# Shaping a nanobody against a DUF4242 protein

Target, a DUF4242 domain-containing protein from a Chloroflexota bacterium (possibly one domain of it): MPMFLDHHKIVPPPAMVEESRKAIKAGAKSPQGVKGVNGFYSSTESWCLTEAPNAKAVHDYHDAMGIKMGPGDVTEVKSIV

Starting binder, a 126-residue nanobody: QVQLVESGGGLVQPGGSLRLSCAASGSIFSKSIMGWYRQAPGKQRELVAHILPTGRTNYADSVKGRFTISRDNAKNTVYLQMNSLKPEDTAVYYCNEIDAEYAPFSIFGGDAFGSWGQGTQVTVSS

Structure prediction before any mutation:
Amino acid sequence: MPMFLDHHKIVPPPAMVEESRKAIKAGAKSPQGVKGVNGFYSSTESWCLTEAPNAKAVHDYHDAMGIKMGPGDVTEVKSIV
Amino acid sequence: QVQLVESGGGLVQPGGSLRLSCAASGSIFSKSIMGWYRQAPGKQRELVAHILPTGRTNYADSVKGRFTISRDNAKNTVYLQMNSLKPEDTAVYYCNEIDAEYAPFSIFGGDAFGSWGQGTQVTVSS
């Protein structure tokens, strides 16, 4: 299944990092079929790595949540590991 | 700490109507994405409807035209008006709250993301 990297200019608080870790380990999947694989964050930004059937599913998820995604904010990727 | 309490579930005949309510406390409700999900026995929990802080709504295809989500920020309450109910609408209905600022992280989401109510049973049976 294809993987996608989403970029956001926000940083998750510690409690949300822990909840995300639990959901990733549980294999949680959104209604659009988007499954979180991992997340990365710096002091100012964050990135979400997901599996989804296609890029449209990822965009539909963000649109449903009211998240504005710019050009290039969702990129299909392959993982070295 | 956000707390969500659903009400309004019950037993109803096909074609009937119910109105679900979800009272929220401990959140900045006007900045929250409020949602209704449902889970039938042996099925995964599925989105029914969301309502954004802007008032924009989004519905699952299976309920479009029959269900209406609305919010009353003065009462910190979200509603789901369910009309033309069908046996396949039988499920436990859950209220969900997400801080819109952190909405991107709900993509990891599942049962652990955001705040969830305890659920209210809706049974549609002749």
């Amino acid at each position: 299944m294809p993987m996608f990297l989403d970029h956001h200019k926000i940083v998750p608080p510690p409690a949300m990092v822990e909840e995300s870790r639990k959901a990733i380990k549980a294999g949680a999947k959104s209604p659009q079929g988007v499954k979180g694989v991992n997340g990365f964050y710096s002091s100012t930004e964050s990135w979400c790595l997901t599996e989804a059937p296609n890029a449209k599913a990822v965009h539909d998820y963000h649109d449903a949540m009211g998240i504005k995604m710019g050009p290039g904010d969702v990129t299909e990727v392959k993982s070295i590991v | 700490q956000v707390q969500l309490v659903e009400s309004g579930g019950g037993l109803v005949q096909p074609g009937g109507s119910l109105r679900l309510s979800c009272a929220a406390s401990g959140s900045i409700f006007s900045k929250s994405i409020m949602g209704w999900y449902r889970q039938a026995p042996g099925k995964q929990r599925e989105l029914v409807a969301h309502i954004l802080p802007t008032g924009r709504t989004n519905y699952a295809d299976s309920v479009k035209g029959r269900f209406t989500i609305s919010r009353d920020n003065a009462k910190n309450t979200v509603y789901l008006q369910m009309n033309s109910l069908k046996p396949e609408d039988t499920a436990v209905y859950y209220c969900n709250e997400i801080d819109a600022e952190y909405a991107p992280f709900s993509i990891f989401g599942g049962d652990a993301f955001g705040s969830w109510g305890q659920g209210t049973q809706v049974t549609v049976s002749s």

Numbering runs sequentially along each chain, without an antibody scheme. The site spanned target strands (D6, H8, G36, C48, T50), helices (M16, S20, Y61 to M65) and loops (I10 to P13, I67). The nanobody's CDR3 lay across the strands and neighbouring surfaces, while CDR1 and CDR2 gathered around target D63 to M65.

All structures and effects on binding came from computational prediction, and none was measured. Each step mutated the incumbent, the best binder so far, and was ranked against it.

## Step 1

N58D + F108M ranked far worse than the starting design. Binder N58, in CDR2, had only grazed target A64, whereas F108, in CDR3, had rested against target S20, I24, G36, N38 and C48. The variant had no reliable docked structure, so the added charge and the exchange of a ring for a flexible chain could not be judged separately.

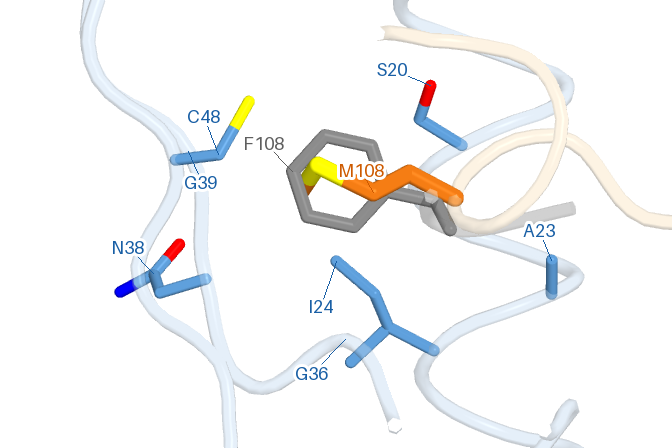
F108M is shown near target S20, I24, N38 and C48, with the old side chain gray, the new one orange and target residues blue. Here and below, any dashes link polar atoms that lie close in one sampled model; the text counts only contacts that most of the models share.

## Step 2

E101Q + Y102R + F105Y, all in CDR3, also ranked far worse. Binder E101 had brushed target I10, Y102 had lain on target P13 and M16, and F105 had nestled among target I10, V11, P12, M16 and S46. No placement was trustworthy afterwards. An arginine and an extra hydroxyl may have suited this largely nonpolar patch poorly.

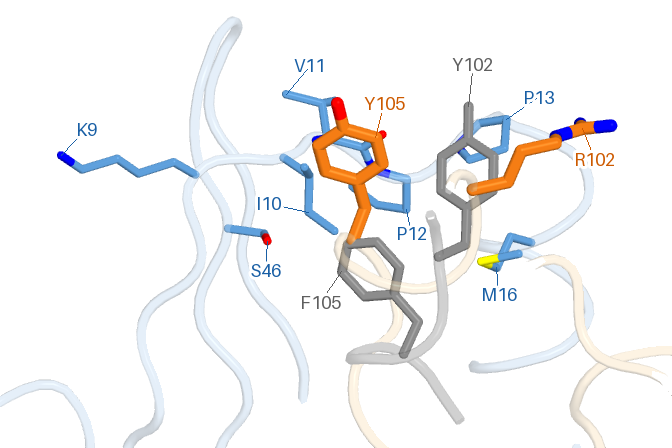
F105Y and Y102R are laid onto the earlier pose beside target I10, P12, P13 and M16.

## Step 3

With I33Y + N58W + F105V, the design ranked far worse and its position became uncertain. Binder I33, in CDR1, had contacted target M65. Large rings there and at 58 may have crowded the helix, while valine probably could not span the surface that F105 had covered.

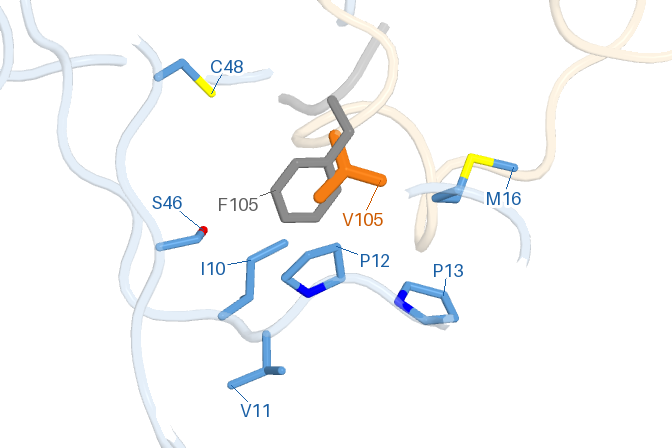
F105V is shown with target I10, V11, P12, M16 and S46.

## Step 4

L52I + F105L + F108Y ranked worse. Binder L52, in CDR2, had leaned on target M65, and the other mutations altered both CDR3 phenylalanines that gripped the strands and their surroundings. Although each exchange was chemically conservative, the complex could not be modelled with confidence, leaving the cause open.

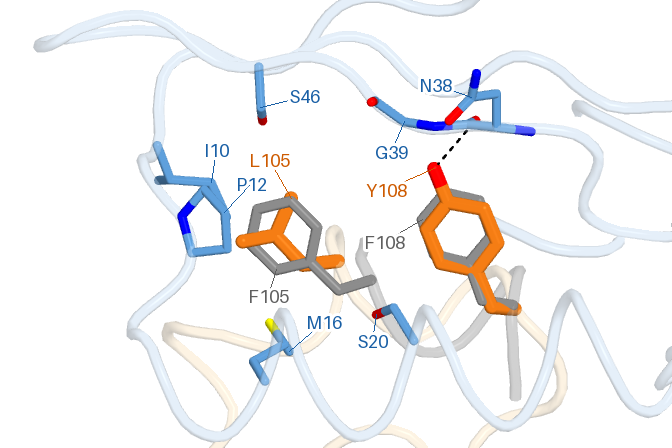
F108Y and F105L are shown among target I10, M16, S20, N38 and S46.

## Step 5

P104T + I107K ranked far better and became the incumbent. Binder P104 had packed against target H8, I10 and I67. Threonine kept the H8 contact and hydrogen-bonded to target H8 and H62.

Binder I107 had lain against target V34, C48, T50 and Y61. Lysine retained the packing on C48, T50 and Y61, along with a backbone hydrogen bond to Y61. It added a salt bridge to target D6, and both packed against and hydrogen-bonded to H62. A lysine can cover a hydrophobic surface with its carbon chain while delivering a charge beyond it. The gain plausibly came from satisfying the target's polar cluster of D6, H8 and H62, though neither mutation was tested alone.

Elsewhere, binder H50 gained packing and a hydrogen bond at target A64. Binder L47, A103 and F105 lost touch with target P31, I67 and M16, respectively.

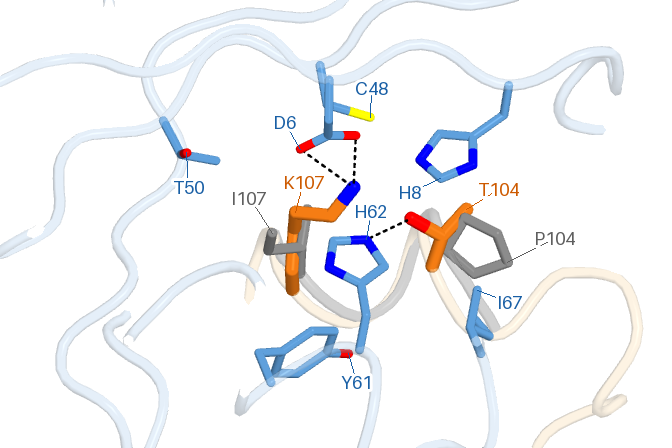
I107K and P104T are shown with target D6, H8, Y61 and H62.

## Step 6

S106G + G109V ranked better, and both mutations were carried forward. Binder S106 had hydrogen-bonded to target Y61, and glycine made such a bond through its backbone, so the hydroxyl appeared dispensable. Binder G109 had barely reached target A23 and A28, whereas valine packed against target E19. Binder F105 regained target M16, while F113 lost a contact with E19. The new packing or a more pliable loop could have accounted for the improvement.

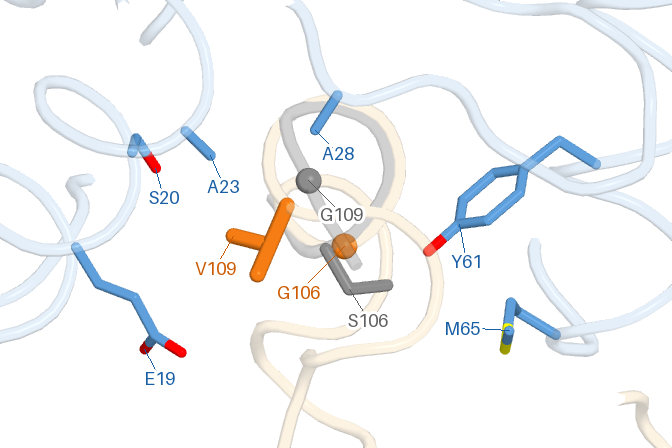
G109V and S106G are shown near target E19, S20, A23 and Y61.

## Step 7

Y102M + F113I ranked far worse. In the incumbent, binder Y102 covered target I10, P13 and M16, and F113, later in CDR3, also touched M16. Methionine retained only M16, and isoleucine made no lasting contact. Both replacements were hydrophobic, which suggested that this patch needed the breadth and reach of a ring at one or both positions.

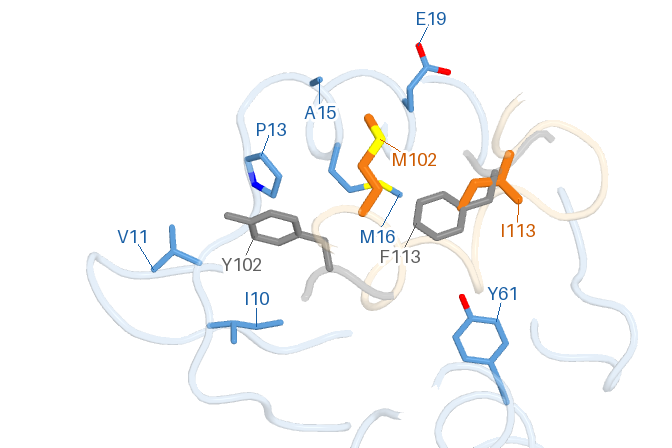
Y102M and F113I are shown beside target I10, P13 and M16.

## Step 8

The CDR3 pair I98L + G110S ranked far worse, with no dependable binding arrangement. Binder I98 had made no persistent target contact, and G110 had only skimmed target K29. The contacts did not explain this result, although a change in loop shape was possible.

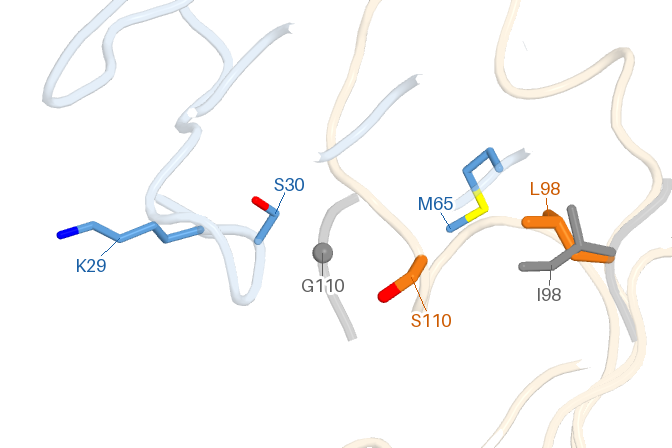
G110S and I98L are laid onto the earlier pose, with target K29, S30 and M65.

## Step 9

L52F + T104N + V109E ranked far worse and could not be docked convincingly. Phenylalanine added bulk beside target M65, and asparagine changed the geometry of the binder side chain that had bonded to target H8 and H62. Glutamate put a negative charge where binder V109 had touched target E19, inviting repulsion. Any of these could have contributed.

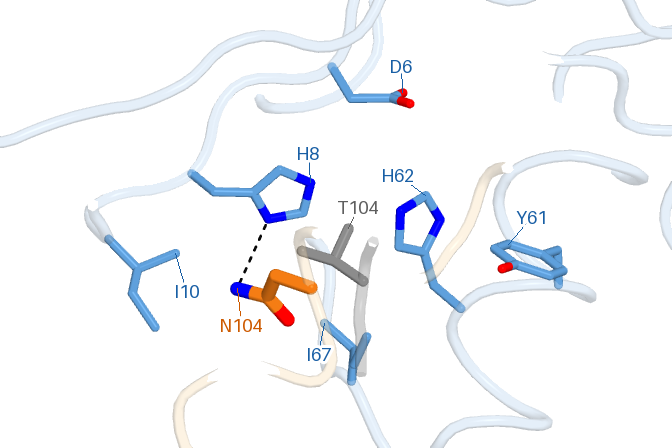
T104N is shown with target D6, H8 and H62.

## Step 10

After I33L + L52T + Y102F, the design ranked far worse. Binder L33 still packed on target M65, and F102 kept the tyrosine's contacts with target I10, P13 and M16. The visible loss was at binder 52, where threonine only grazed target A64, M65 and G66. Reduced hydrophobic cover of M65 was thus the likeliest explanation, though the other mutations were not cleared.

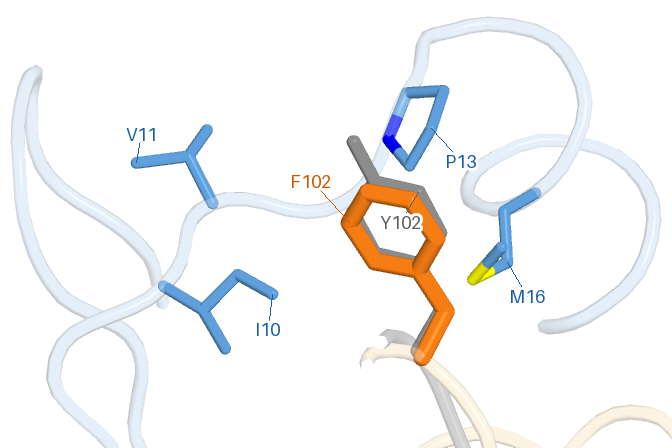
Y102F is shown against target I10, V11, P13 and M16.

## Step 11

A103V + K107F ranked far worse, and the predicted placement was unreliable. Binder A103 had packed on target M65 and hydrogen-bonded through its backbone to target Y61, where a branched side chain may have been awkward. Phenylalanine at 107 could supply neither lysine's salt bridge to target D6 nor its side-chain hydrogen bonding.

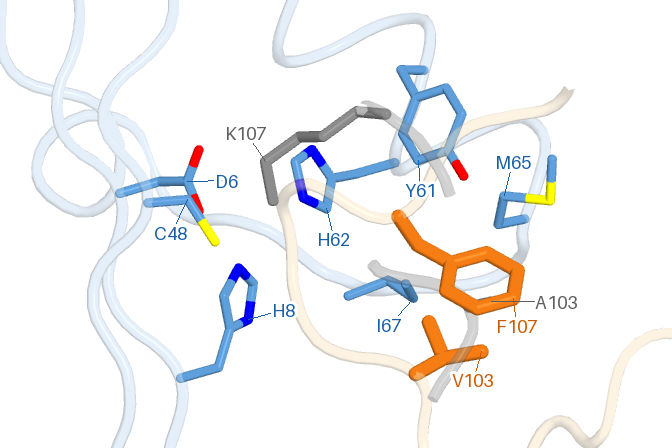
K107F and A103V are laid onto the earlier pose near target D6, Y61, H62 and M65.

## Step 12

Y102P + A103I + V109I likewise ranked far worse, without a credible complex. Proline removed the binder's ring from target I10, P13 and M16 and constrained the backbone. The isoleucines added bulk beside target M65 and E19. Lost packing and crowding were both plausible causes.

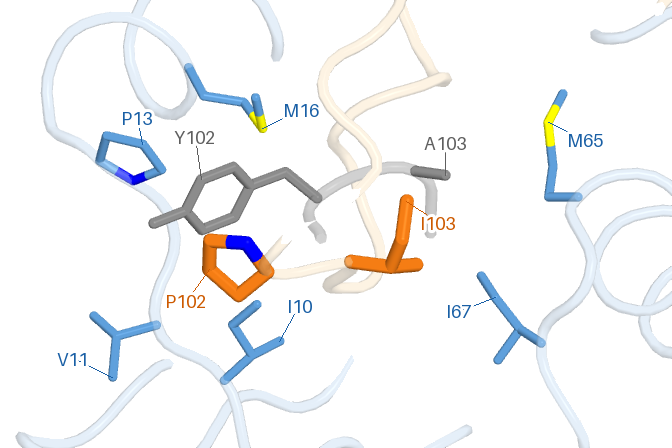
A103I and Y102P are laid onto the earlier pose near target I10, P13, M16 and M65.

## Step 13

F108L + D111P + A112N ranked better and supplied the next incumbent. Of the phenylalanine's contacts with target S20, I24, G36, N38 and C48, leucine kept only C48. Meanwhile, binder K107 gained a backbone-to-backbone hydrogen bond with target G36. Neither binder D111 nor A112 had held a contact; P111 just brushed target A28 and K29, and N112 remained free.

Leucine may have let the loop settle closer to the strand, or proline may have steadied it, but the credit could not be divided. A side chain's longer list of contacts did not guarantee a better design.

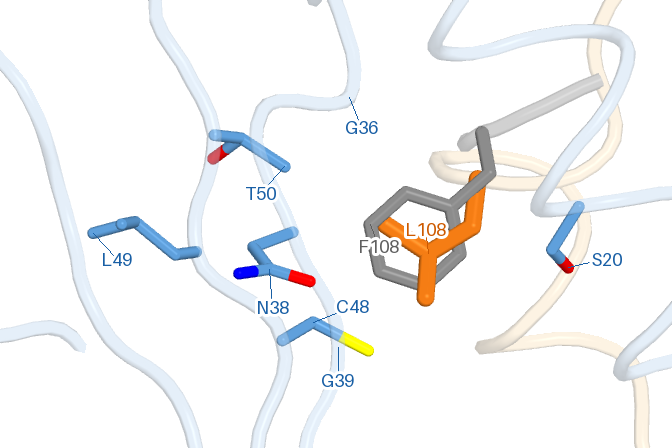
F108L is shown with target S20, G36, N38 and C48.

## Step 14

I33F + L52S ranked far worse. Binder F33 still met target M65, but S52 no longer engaged the target. Binder H50 also lost its packing and hydrogen bond at target A64, and R56 lost its salt bridge to target D63. As in step 10, a small polar residue at 52 accompanied weaker predicted binding. Leucine may have helped seat CDR2, although the larger ring at 33 could also have displaced it.

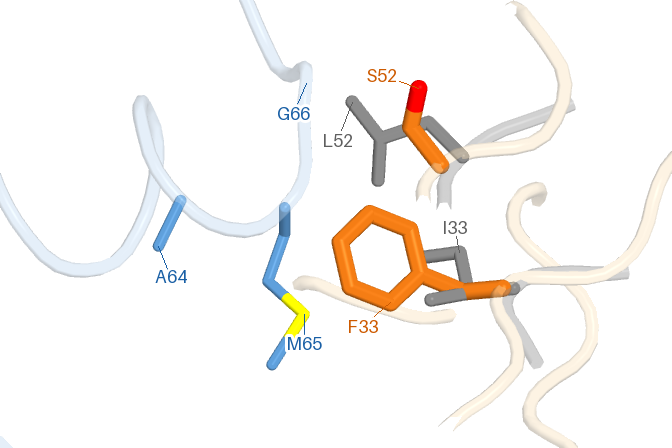
I33F and L52S are shown beside target A64, M65 and G66.

## Step 15

For Y102G + L108V, the ranking was far worse and the binding position unresolved. Glycine removed the binder side chain covering target I10, P13 and M16, while valine shortened the one reaching target C48. Both probably sacrificed packing.

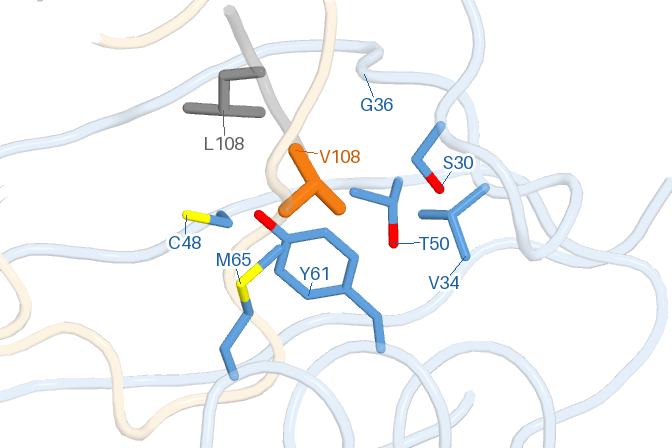
L108V is laid onto the earlier pose near target V34, G36, C48 and T50.

## Step 16

L52P + N58D + A103W ranked far worse and yielded no trustworthy structure. Proline replaced a binder contact with target M65 and may have distorted CDR2, while aspartate added charge near target A64. Tryptophan was the largest replacement yet for binder A103, and crowding beside target Y61 and M65 would fit all the attempts there.

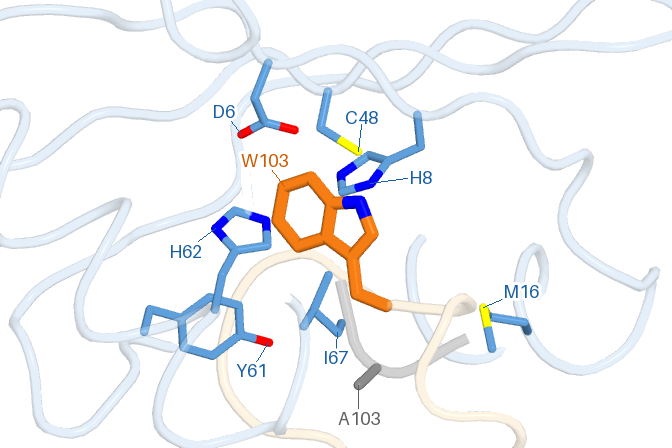
A103W is shown among target H8, Y61, H62 and I67.

## Step 17

G106Y + K107F ranked far worse, again with uncertain docking. Tyrosine introduced a large ring where the binder's glycine backbone had bonded to target Y61. Phenylalanine once more removed the charge that paired with target D6.

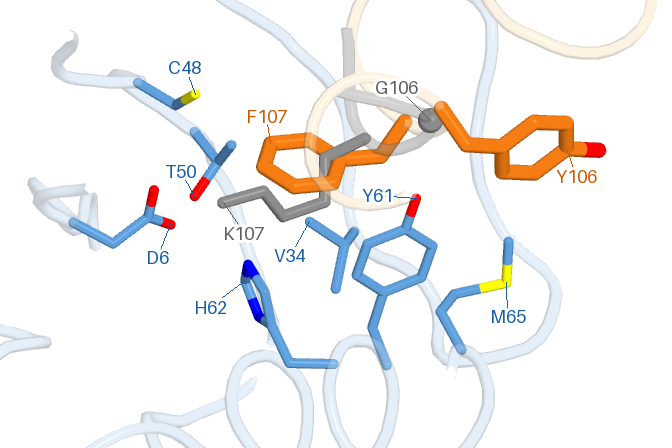
K107F and G106Y are shown near target D6, Y61, H62 and M65.

## Step 18

F105Y + K107F + G110H ranked far worse and could not be placed reliably. Binder G110 had no stable contact to lose, but tyrosine brought a hydroxyl into the mostly nonpolar surroundings of F105, which by then included target C48. Every variant carrying K107F had ranked far worse, consistent with a need for the D6 salt bridge, although each had other mutations too.

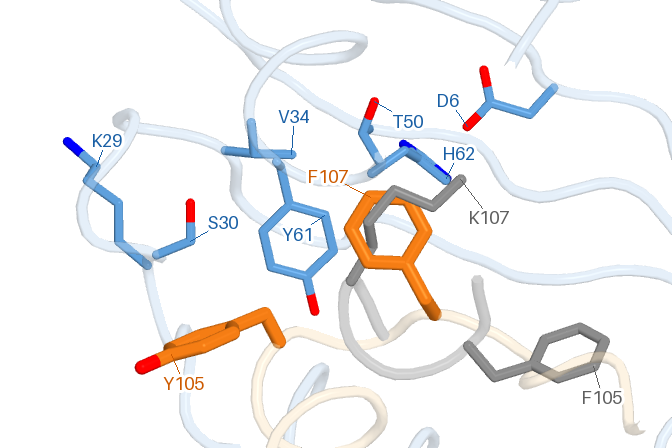
K107F and F105Y are shown with target D6, T50, Y61 and H62.

## The resulting design

The best design came from step 13 and carried P104T + S106G + I107K + F108L + G109V + D111P + A112N. It ranked far better than the start, with a confidently predicted interface in which binder V109 lay against target S20.

Final binder: QVQLVESGGGLVQPGGSLRLSCAASGSIFSKSIMGWYRQAPGKQRELVAHILPTGRTNYADSVKGRFTISRDNAKNTVYLQMNSLKPEDTAVYYCNEIDAEYATFGKLVGPNFGSWGQGTQVTVSS

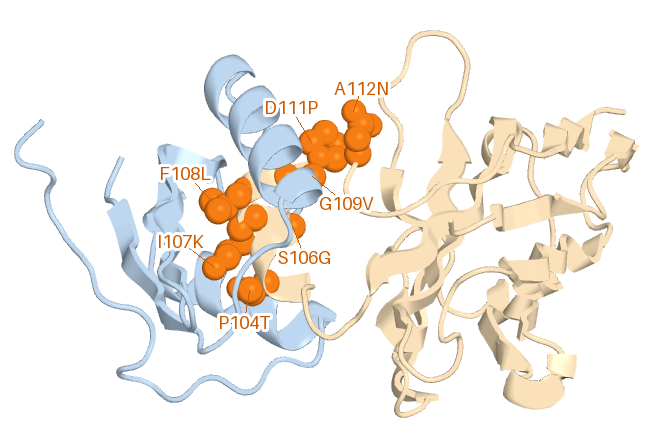
The whole final complex is shown with the target pale blue, the binder pale orange and side chains that differ from the start as orange spheres.

## What this target wants from a binder

Because mutations always came in groups, preferences at single positions remained inferences. Most clearly, the predictions favored polar partners for target D6, H8 and H62: a small hydrogen-bonding threonine at binder 104 and a long, positive lysine at 107, whose carbon chain also covered target C48, T50 and Y61.

Around that centre, they favored aromatic rings at binder 102, 105 and 113 for the patch spanning target I10 to M16. Small residues at 103 and 106 suited the backbone's approach to target Y61, with leucine at 108 and valine at 109 providing modest packing. At the target's D63 to M65, they favored keeping binder I33 and L52 against the methionine, H50 at A64 and R56 paired with D63.

The predictions disfavored designs that put phenylalanine at 107, enlarged 103, stripped the ring from 102, replaced F105 or made 52 small and polar. Even conservative changes and those away from direct contacts appeared in poorly ranked designs, so the shape of CDR3 probably mattered alongside its chemistry.